Antibody recognition of a DUF2442 domain-containing protein

The target, a DUF2442 domain-containing protein from Hyphomicrobiales, had this sequence: MTVLQIEIEDTRPVAAHCDSQHLHVTLADGRSLSAPLWWYPRLAKANEAARASIEFQPMGLHWPDIDEDISIASILRGQKAPGAIEPGQAA

The starting binder was an antibody Fv: VH: EVKLVESGGGLVKLGGSLKLSCAASGFTISRRIMSWVRQTPEKRLELVAAISAEDGDTYYPDTVKGLFTISRDNAKNTLYLQMSRLKSEDTALYYCTRAKSFDGYILALEYWGQGTSVTVSS VL: DIVLTQSTSSLSASLGDRVTITCRASQDVGKSLSWYQQRPDGTVKLLIYYTSWSKSGVPSRFSGSGSGTDYSLTITNLEQEDIATYFCQQTAQSPPTTFGGGTKLEIK

Predicted complex (target, then binder):
């Protein structure tokens, strides 16, 4: 089994925000990541205040108001949350 | 607010069975890794069962494999530990825990109940 | 299994002191090491995870450090409520996760 090796200090999240379509994350080493909000149904359905309430953790992000956790490794792997449905395929 | 409340402990004879319950509130139990940790009379802590988020894969150490069964009832938001063929070394305080995890890996046991006492007597 | 050794089983200190509790792993745990406080009434709380990250609400006088096989929990400005037993736990091979034997802190 091939294991993705990620240096935790390099990929530690230091900033994040959501716009209308994406989650944006800034990493400790200066990289920026973006992921579509539809990957994360709980985040996509949340109000603006809940989306803005973020706890930064060594390996990812936690939104306490909606009990959502998103790891940096999952973003890098392209892993979607359970129940994610690509827009246009749900109709 | 996350809350875990264990019940079902008590006195049981050697070779007997007991089912522990852990009522969870403040979160959806199936979205988290849950576990049972016991503390022996010698005050040692040990994990005796864990159940994964979503798919419900289970883990048991060899000392209790085939004897203990962890399960959950998502509709009741309740975790269970079924214990069978109990031995004197199963005497302990049993804690229900919710893990802090990333990508299925446990970082820590973030929330603990108050514990329920099990005493196995001859 | 990875064995965690807390070489000091009991520790006595005065209010306001700084104490350090150590935990040694039988192999490298890659900073996957957490600390728990068990009060005399049996209540268990997570203090520190991933070596040095504090759980929300934990007083700043609790801090963790270490790497490889050697880890420590430092408590500064000891208060009466810090009377407890402190356990380390590794989650590098999880499952199985394992715990140290505990260090009982008493305040004179």
């Amino acid at each position: 089994m091939t294991v993705l090796q990620i240096e935790i200090e390099d990929t530690r999240p230091v900033a994040a925000h959501c716009d209308s379509q994406h989650l944006h994350v800034t990493l400790a080493d200066g990289r920026s990541l973006s992921a579509p909000l539809w990957w994360y149904p709980r985040l996509a359905k949340a109000n603006e205040a809940a989306r803005a309430s973020i706890e930064f953790q060594p390996m990812g992000l936690h939104w306490p108001d909606i009990d959502e956790d998103i790891s940096i490794a999952s973003i890098l792997r392209g892993q979607k949350a359970p129940g994610a449905i690509e827009p246009g395929q749900a109709a | 607010e996350v809350k875990l409340v264990e019940s079902g402990g008590g006195l049981v004879k050697l070779g007997g069975s007991l089912k522990l319950s852990c009522a969870a509130s403040g979160f959806t139990i199936s979205r988290r890794i849950m576990s049972w940790v016991r503390q022996t009379p010698e005050k040692r802590l040990e994990l005796v069962a864990a159940i994964s988020a979503e798919d419900g894969d289970t883990y048991y150490p060899d000392t209790v494999k085939g004897l203990f069964t962890i399960s959950r009832d998502n509709a009741k938001n309740t975790l269970y530990l079924q214990m069978s063929r109990l031995k004197s070394e199963d005497t302990a305080l049993y804690y229900c825990t919710r893990a802090k995890s990333f990508d299925g890996y446990i970082l820590a046991l973030e929330y603990w109940g108050q514990g329920t006492s099990v005493t196995v007597s001859s | 299994d990875i064995v965690l050794t807390q070489s000091t089983s009991s520790l006595s200190a005065s209010l306001g002191d700084r104490v350090t509790i150590t935990c040694r792993a039988s192999q490298d745990v890659g900073k996957s090491l957490s600390w728990y406080q068990q009060r005399p009434d049996g209540t268990v709380k997570l203090l520190i995870y991933y070596t040095s990250w504090s759980k929300s609400g934990v007083p700043s006088r609790f801090s963790g450090s270490g790497s490889g096989t050697d880890y420590s929990l430092t408590i500064t400005n000891l208060e009466q409520e810090d009377i407890a037993t402190y356990f380390c736990q590794q989650t590098a091979q999880s499952p199985p996760t394992t715990f140290g034997g505990g260090t009982k802190l008493e305040i004179k």

The site included target strands bearing E55 to Q57, G60 to H62 and the acidic run D67 to D69, followed by I70 and S71. Target P58 and M59 formed a loop, and nearby helices supplied I8, E9, R42 and R77. Residues are numbered sequentially along each chain, without an antibody numbering scheme. All structures and binding effects were computed, not measured, and may be mistaken. Each trial was compared with the parent, the best design up to that point.

1. The heavy chain received R to E at position 31, R to N at position 98 and D to S at position 103. R31 had formed salt bridges with target D67 and E68, R98 had grazed D67, and D103 had bonded to target S71 and R77. The substitutions weakened predicted binding. No reliable pose emerged, but placing an acid beside target acids and removing the partner of R77 probably spoiled the charge match.

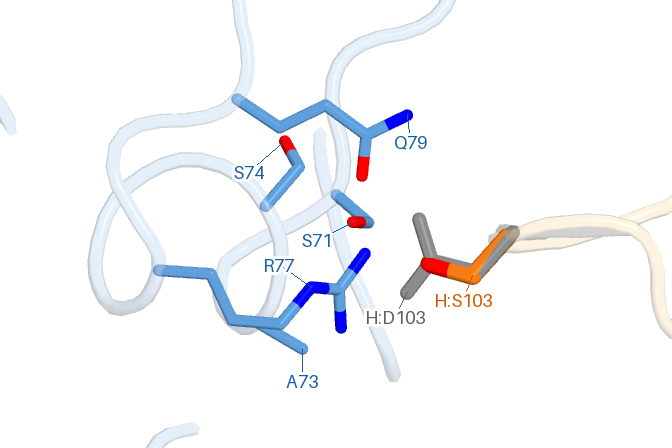
Heavy-chain D to S at position 103, overlaid on the parent's pose near target S71 and R77, with the old side chain gray, the new one orange and target residues blue. In every panel, a dashed line is a polar contact in that particular model; the text counts only contacts that most of the models share.

2. The heavy-chain substitutions were F to W at position 102, D to A at position 103 and L to F at position 107. F102 had lain against target Q57, M59, G60 and S71, D103 had paired with R77, and L107 had touched M59. Following these changes, predicted binding was greatly reduced. The complex could not be modeled with confidence; crowding around M59 and the lost salt bridge were both plausible causes.

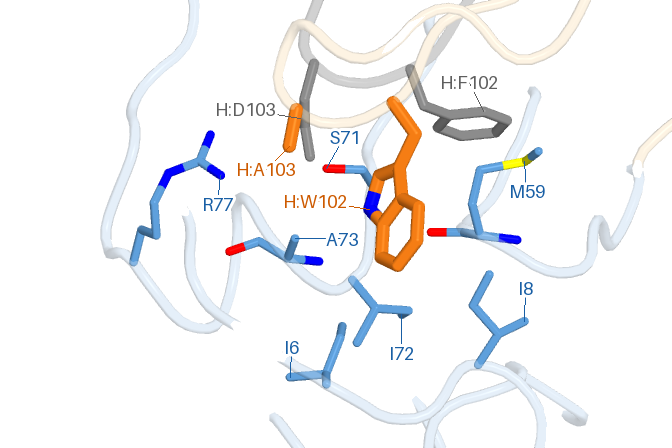
Heavy-chain F to W at position 102 and D to A at position 103, near target M59, S71 and R77.

3. Heavy-chain F to L at position 102 accompanied light-chain Y to W at position 49 and Y to R at position 50. All three original rings had bordered the target's P58–M59 loop, and Y50 had also reached target I8. When modeled, the combination appeared to impair binding severely. Its placement was uncertain, though a charged arginine would be expected to suit this nonpolar patch poorly.

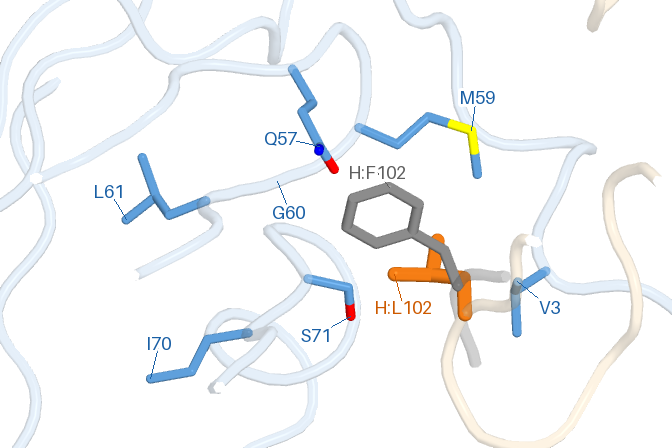
Heavy-chain F to L at position 102, near target Q57, M59, G60 and S71.

4. Heavy-chain D to N at position 103 was paired with light-chain W to Y at position 53. The aspartate had bonded to target S71 and R77, and the tryptophan had covered target R12, Q57 and P58. The variant was predicted to bind far less strongly than the parent, and it found no dependable pose. Although both substitutions were conservative, one removed a charge and the other shrank a ring, and either may have mattered.

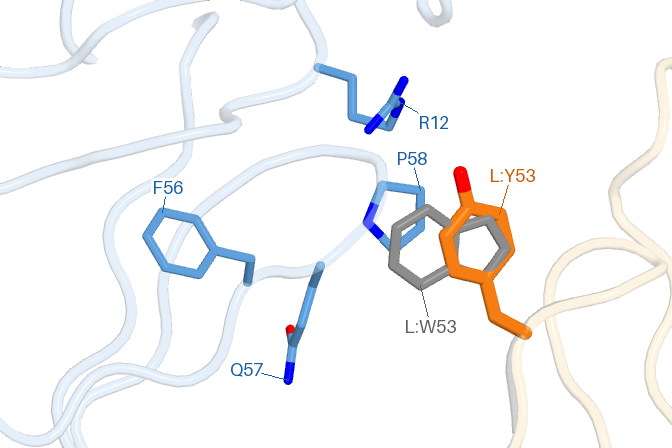
Light-chain W to Y at position 53, overlaid on the parent's pose near target R12, Q57 and P58.

5. Heavy-chain R to A at position 31 came with light-chain W to G at position 53. Besides its salt bridges, R31 had hydrogen-bonded to the backbone of target D67 and rested against the like-charged R42; W53 had lain over target R12, Q57 and P58. The pair greatly weakened predicted binding. No trustworthy arrangement remained, presumably because two large contacting side chains were gone.

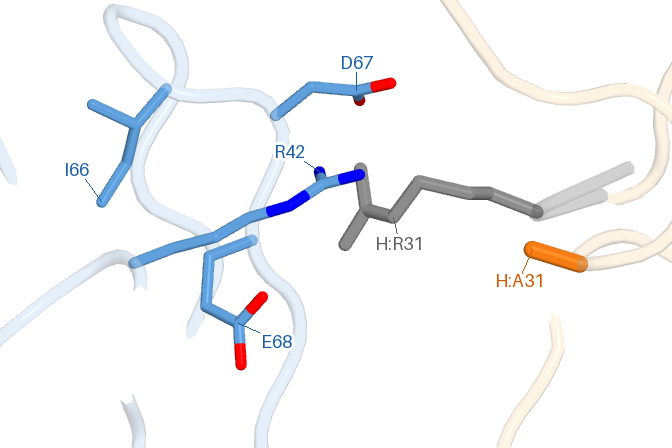
Heavy-chain R to A at position 31, near target R42, D67 and E68.

6. The same sites received heavy-chain R to H at position 31, replacing the partner of target D67 and E68, and light-chain W to I at position 53, replacing the ring beside target P58. Afterward, computed binding was reduced and the pose was unresolved. Histidine is short and mostly neutral, and isoleucine lacks a flat face, so neither probably reproduced the original contacts.

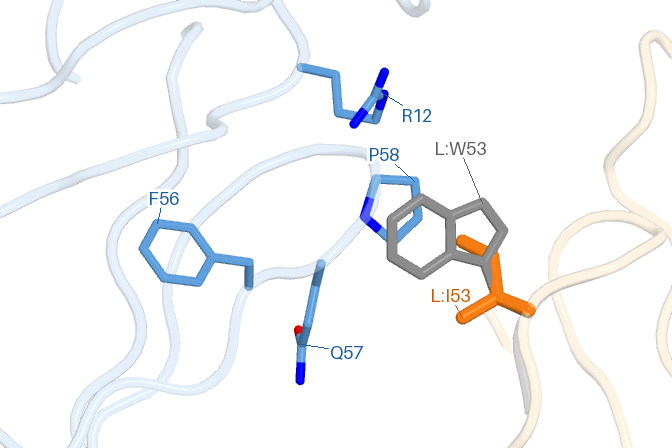
Light-chain W to I at position 53, overlaid on the parent's pose near target R12, Q57 and P58.

7. Heavy-chain I to L at position 29 and E to D at position 110 joined light-chain S to N at position 94. None of the original residues had touched the target consistently. In the model, the changes appeared to leave binding essentially unaffected, and the parent was kept. The new residues also stayed clear of the target, which probably explained the tolerance, although light-chain Y50 lost its contact with target M59.

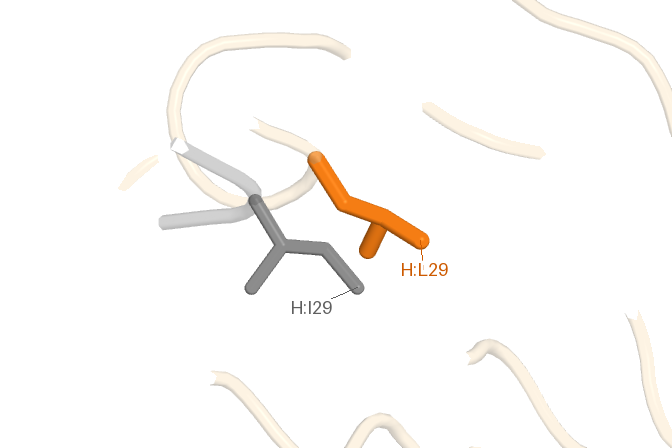
Heavy-chain I to L at position 29, with no target residue close enough to draw.

8. The heavy chain received F to Y at position 102 and Y to K at position 105. F102 had contacted target Q57, M59, G60 and S71, whereas Y105 had made no lasting contact. This variant was predicted to bind more strongly than the parent and took its place. Y102 kept only the contact with M59, and K105 made no steady one, so the contacts did not explain the gain.

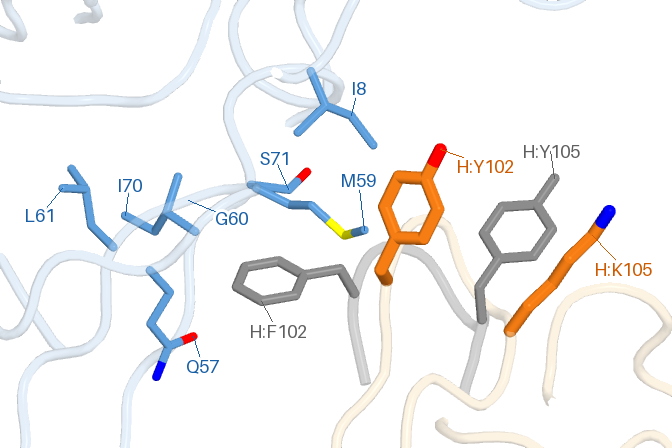
Heavy-chain F to Y at position 102 and Y to K at position 105, with target Q57, M59, G60 and S71.

9. Heavy-chain Y to W at position 102 and D to G at position 103 replaced residues that had met target M59 and R77, respectively. The substitutions sharply weakened predicted binding, leaving no credible pose. As with the serine, alanine and asparagine variants, losing the charge at position 103 was a possible cause, but the bulkier neighboring ring may have contributed.

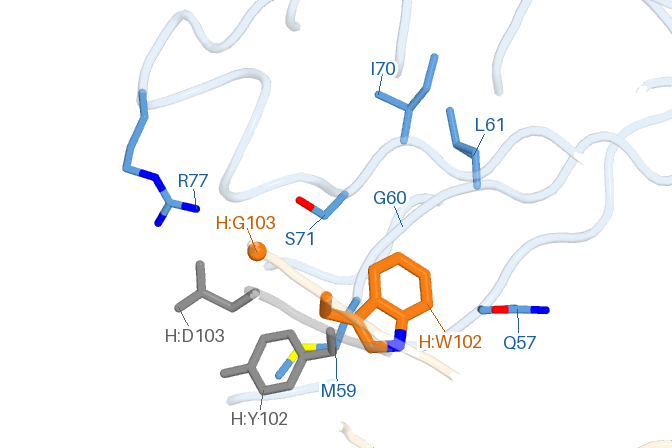
Heavy-chain Y to W at position 102 and D to G at position 103, near target M59, S71 and R77.

10. The heavy-chain substitutions were R to N at position 32 and R to Y at position 98. In this parent both arginines had formed salt bridges with target D67, and R32 had also engaged D69 and the D67 backbone. Following the exchange, predicted binding was much reduced. The geometry was uncertain, but neutral side chains probably left the acidic strand short of countercharge.

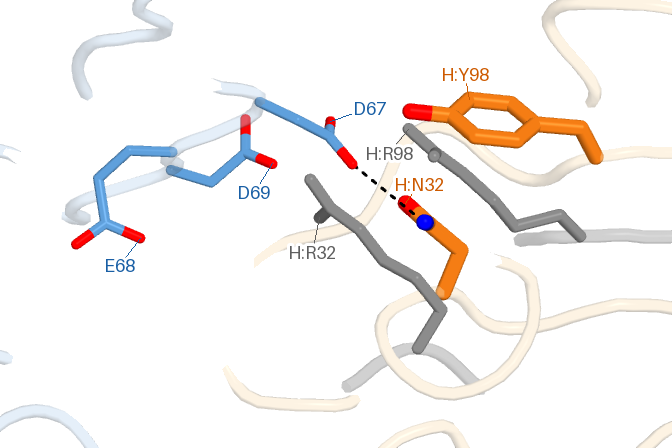
Heavy-chain R to N at position 32 and R to Y at position 98, near target D67, E68 and D69.

11. The light chain received S to L at position 54 and K to R at position 55, where neither residue had held a target contact. Modeling suggested that binding was about the same, and the parent stood. Neither replacement engaged the target, so their chemistry probably mattered little to the interface.

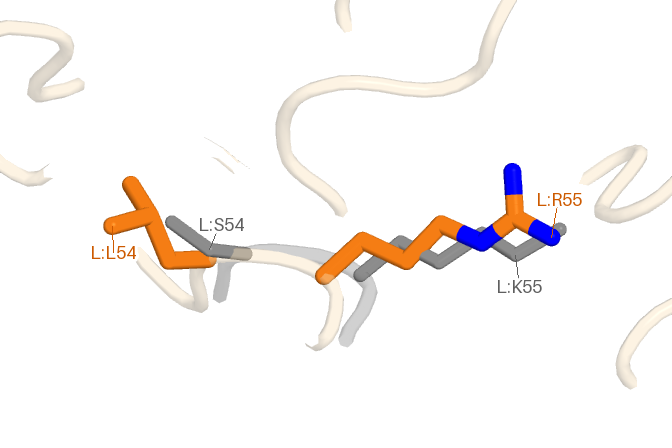
Light-chain S to L at position 54 and K to R at position 55, with no target residue close enough to draw.

12. Heavy-chain R to P at position 98 and K to L at position 100 were combined with light-chain S to V at position 56. R98 had paired with target D67, while K100 and S56 had only brushed target Q57 and E55, respectively. The variant's predicted binding was far weaker than the parent's. The pose shifted: L100 met target M59, and heavy-chain Y102 reached target I6, I8 and T11. P98 and V56 made no steady contact, and heavy-chain R31 lost its links to target R42, E68 and the D67 backbone. The new contacts apparently could not repay the weakened hold on the acidic strand.

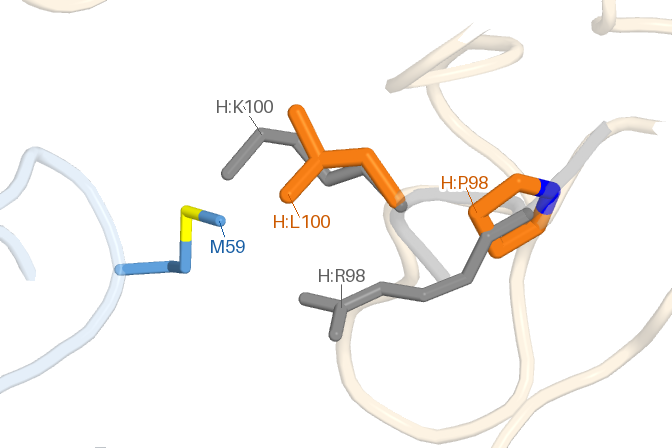
Heavy-chain K to L at position 100 and R to P at position 98, near target M59, with the parent overlaid on the variant's pose.

13. Heavy-chain R to F at position 32 and Y to T at position 102 accompanied light-chain Y to S at position 49. The old residues had contacted target D67 and D69, M59, and P58, respectively. Together the substitutions greatly weakened predicted binding, and no convincing complex formed. Losing both salt bridges and aromatic surface probably undermined two parts of the interface at once.

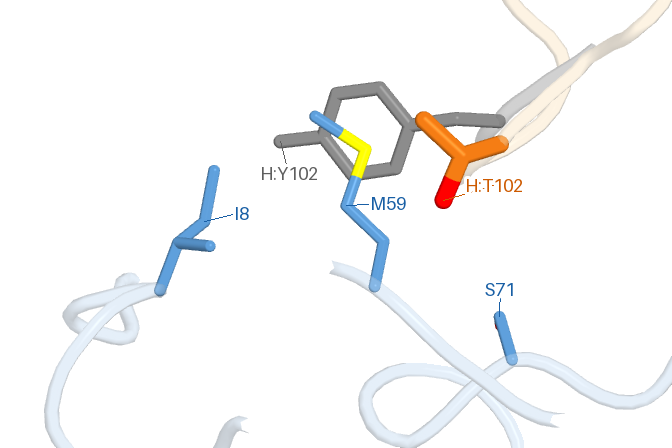
Heavy-chain Y to T at position 102, overlaid on the parent's pose near target I8, M59 and S71.

14. The heavy chain received F to M at position 27, Y to R at position 102 and L to M at position 107. F27 had skimmed target D67, and the other two had flanked target M59. With these changes, computed binding fell steeply. The pose was too uncertain to interpret, although a charge in place of a ring may have been unwelcome beside the methionine.

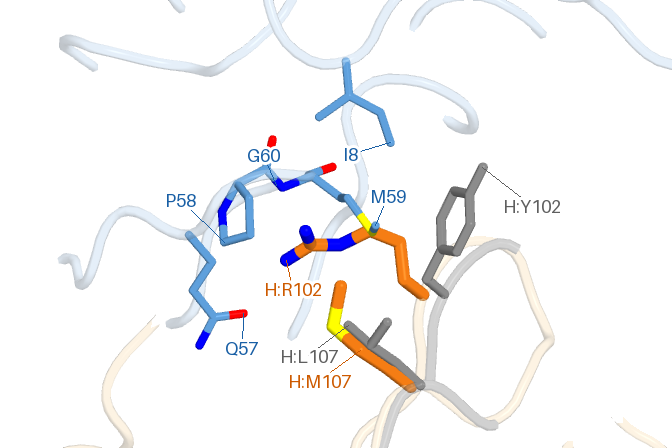
Heavy-chain Y to R at position 102 and L to M at position 107, overlaid on the parent's pose near target I8, P58 and M59.

15. Heavy-chain E to R at position 54 was paired with light-chain Y to W at position 50. E54 had made slight contact with target P82, and Y50 had rested on target I8, P58 and M59. The modeled substitutions appeared to impair binding. R54 settled against P82 and W50 kept the tyrosine's partners, so the contacts offered no clear reason for the loss.

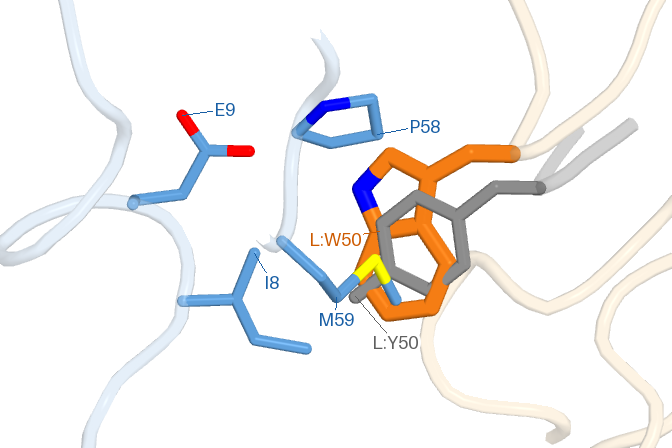
Light-chain Y to W at position 50, near target I8, E9, P58 and M59.

16. Heavy-chain E to D at position 54 and L to W at position 107 joined light-chain S to P at position 54. The glutamate had grazed target P82, the leucine had touched target M59, and the serine had made no steady contact. The variant was predicted to bind more strongly and became the parent. W107 spanned target I8 and M59, while heavy-chain D54 and light-chain P54 stayed off the target. Heavy-chain Y102 gained a hydrogen bond to target Q57 and contacts with G60 and D69. The broad indole plausibly covered the nonpolar patch better, though its contribution was not isolated.

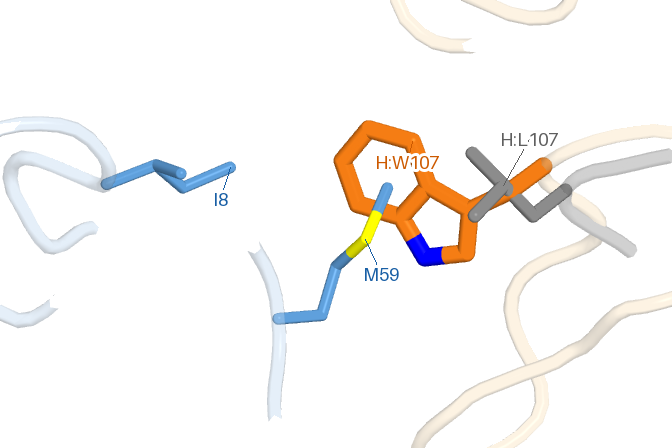
Heavy-chain L to W at position 107, near target I8 and M59.

17. Heavy-chain Y to F at position 102 and W to L at position 107 restored two starting residues. Y102 had hydrogen-bonded to target Q57 and lain along M59, G60 and D69 to S71, while W107 had covered I8 and M59. The reversal greatly weakened predicted binding. F102 touched target M59, S71 and A73, and L107 reached only M59. Heavy-chain K100 also lost a hydrogen bond to Q57, and light-chain Y49 lost contact with M59. The tyrosine hydroxyl, the larger ring at position 107, or both had probably helped to seat the interface.

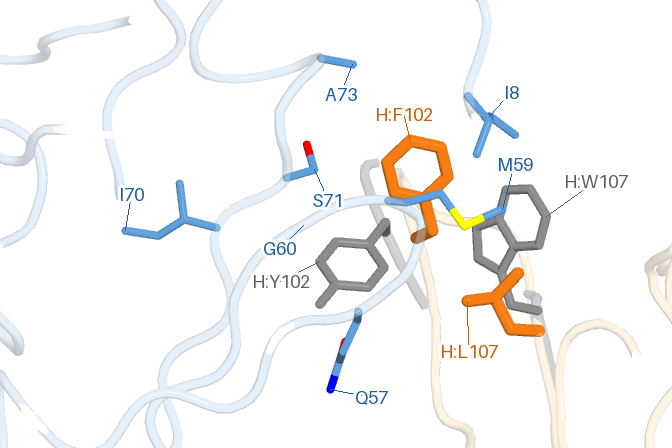
Heavy-chain Y to F at position 102 and W to L at position 107, near target I8, Q57, M59 and S71.

18. Heavy-chain Y to W at position 102 came with light-chain Y to R at position 49. The first tyrosine had bonded to target Q57 and lined the adjacent surface, and the second had rested on target P58 and M59. Following these substitutions, predicted binding was greatly reduced. W102 made broad contact, extending to target L61, but lacked the hydrogen bond to Q57. Heavy-chain K100 traded its own bond to Q57 for a salt bridge with target D69, and R49 left the P58–M59 loop for Q57. The added contacts apparently did not offset the lost hydrogen bonds and aromatic cover.

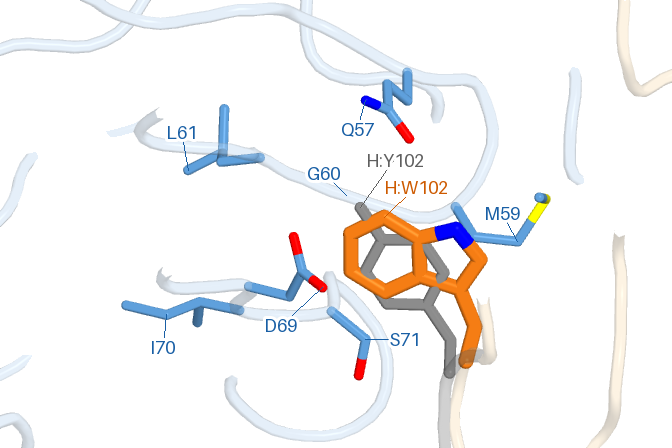
Heavy-chain Y to W at position 102, near target Q57, M59, L61 and S71.

The best design came from trial 16 and carried heavy-chain D54, Y102, K105 and W107 with light-chain P54. It was predicted to bind far better than the starting antibody, although its modeled interface was only moderately certain.

Its sequence was: VH: EVKLVESGGGLVKLGGSLKLSCAASGFTISRRIMSWVRQTPEKRLELVAAISADDGDTYYPDTVKGLFTISRDNAKNTLYLQMSRLKSEDTALYYCTRAKSYDGKIWALEYWGQGTSVTVSS VL: DIVLTQSTSSLSASLGDRVTITCRASQDVGKSLSWYQQRPDGTVKLLIYYTSWPKSGVPSRFSGSGSGTDYSLTITNLEQEDIATYFCQQTAQSPPTTFGGGTKLEIK

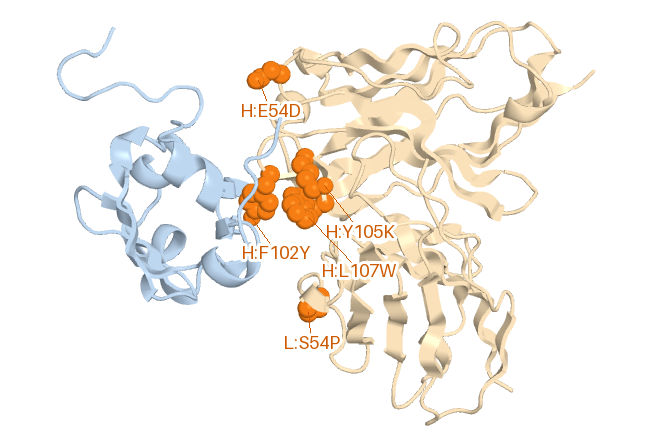
The final complex, with the target pale blue, the binder pale orange and the side chains that differ from the start shown as orange spheres.

Because every trial combined substitutions, the preferences at single positions remained inferences. The predictions favored matched charges: arginines at heavy-chain positions 31, 32 and 98 against target D67 to D69, and aspartate at heavy-chain position 103 against target S71 and R77. In the final model, light-chain K31 also paired with target E9.

Around target I8, P58 and M59, the predictions favored aromatic cover from heavy-chain W107 and light-chain Y49, Y50 and W53. Heavy-chain position 102 was best served by tyrosine, which combined a ring with a hydrogen bond to target Q57, a partner it shared with heavy-chain K100. The changes to avoid were neutralizing or reversing the paired charges, shrinking the rings and replacing them with arginine. Bulk alone was no guide, since every variant with tryptophan at heavy-chain position 102 or light-chain position 49 or 50 was predicted to bind less well than its parent.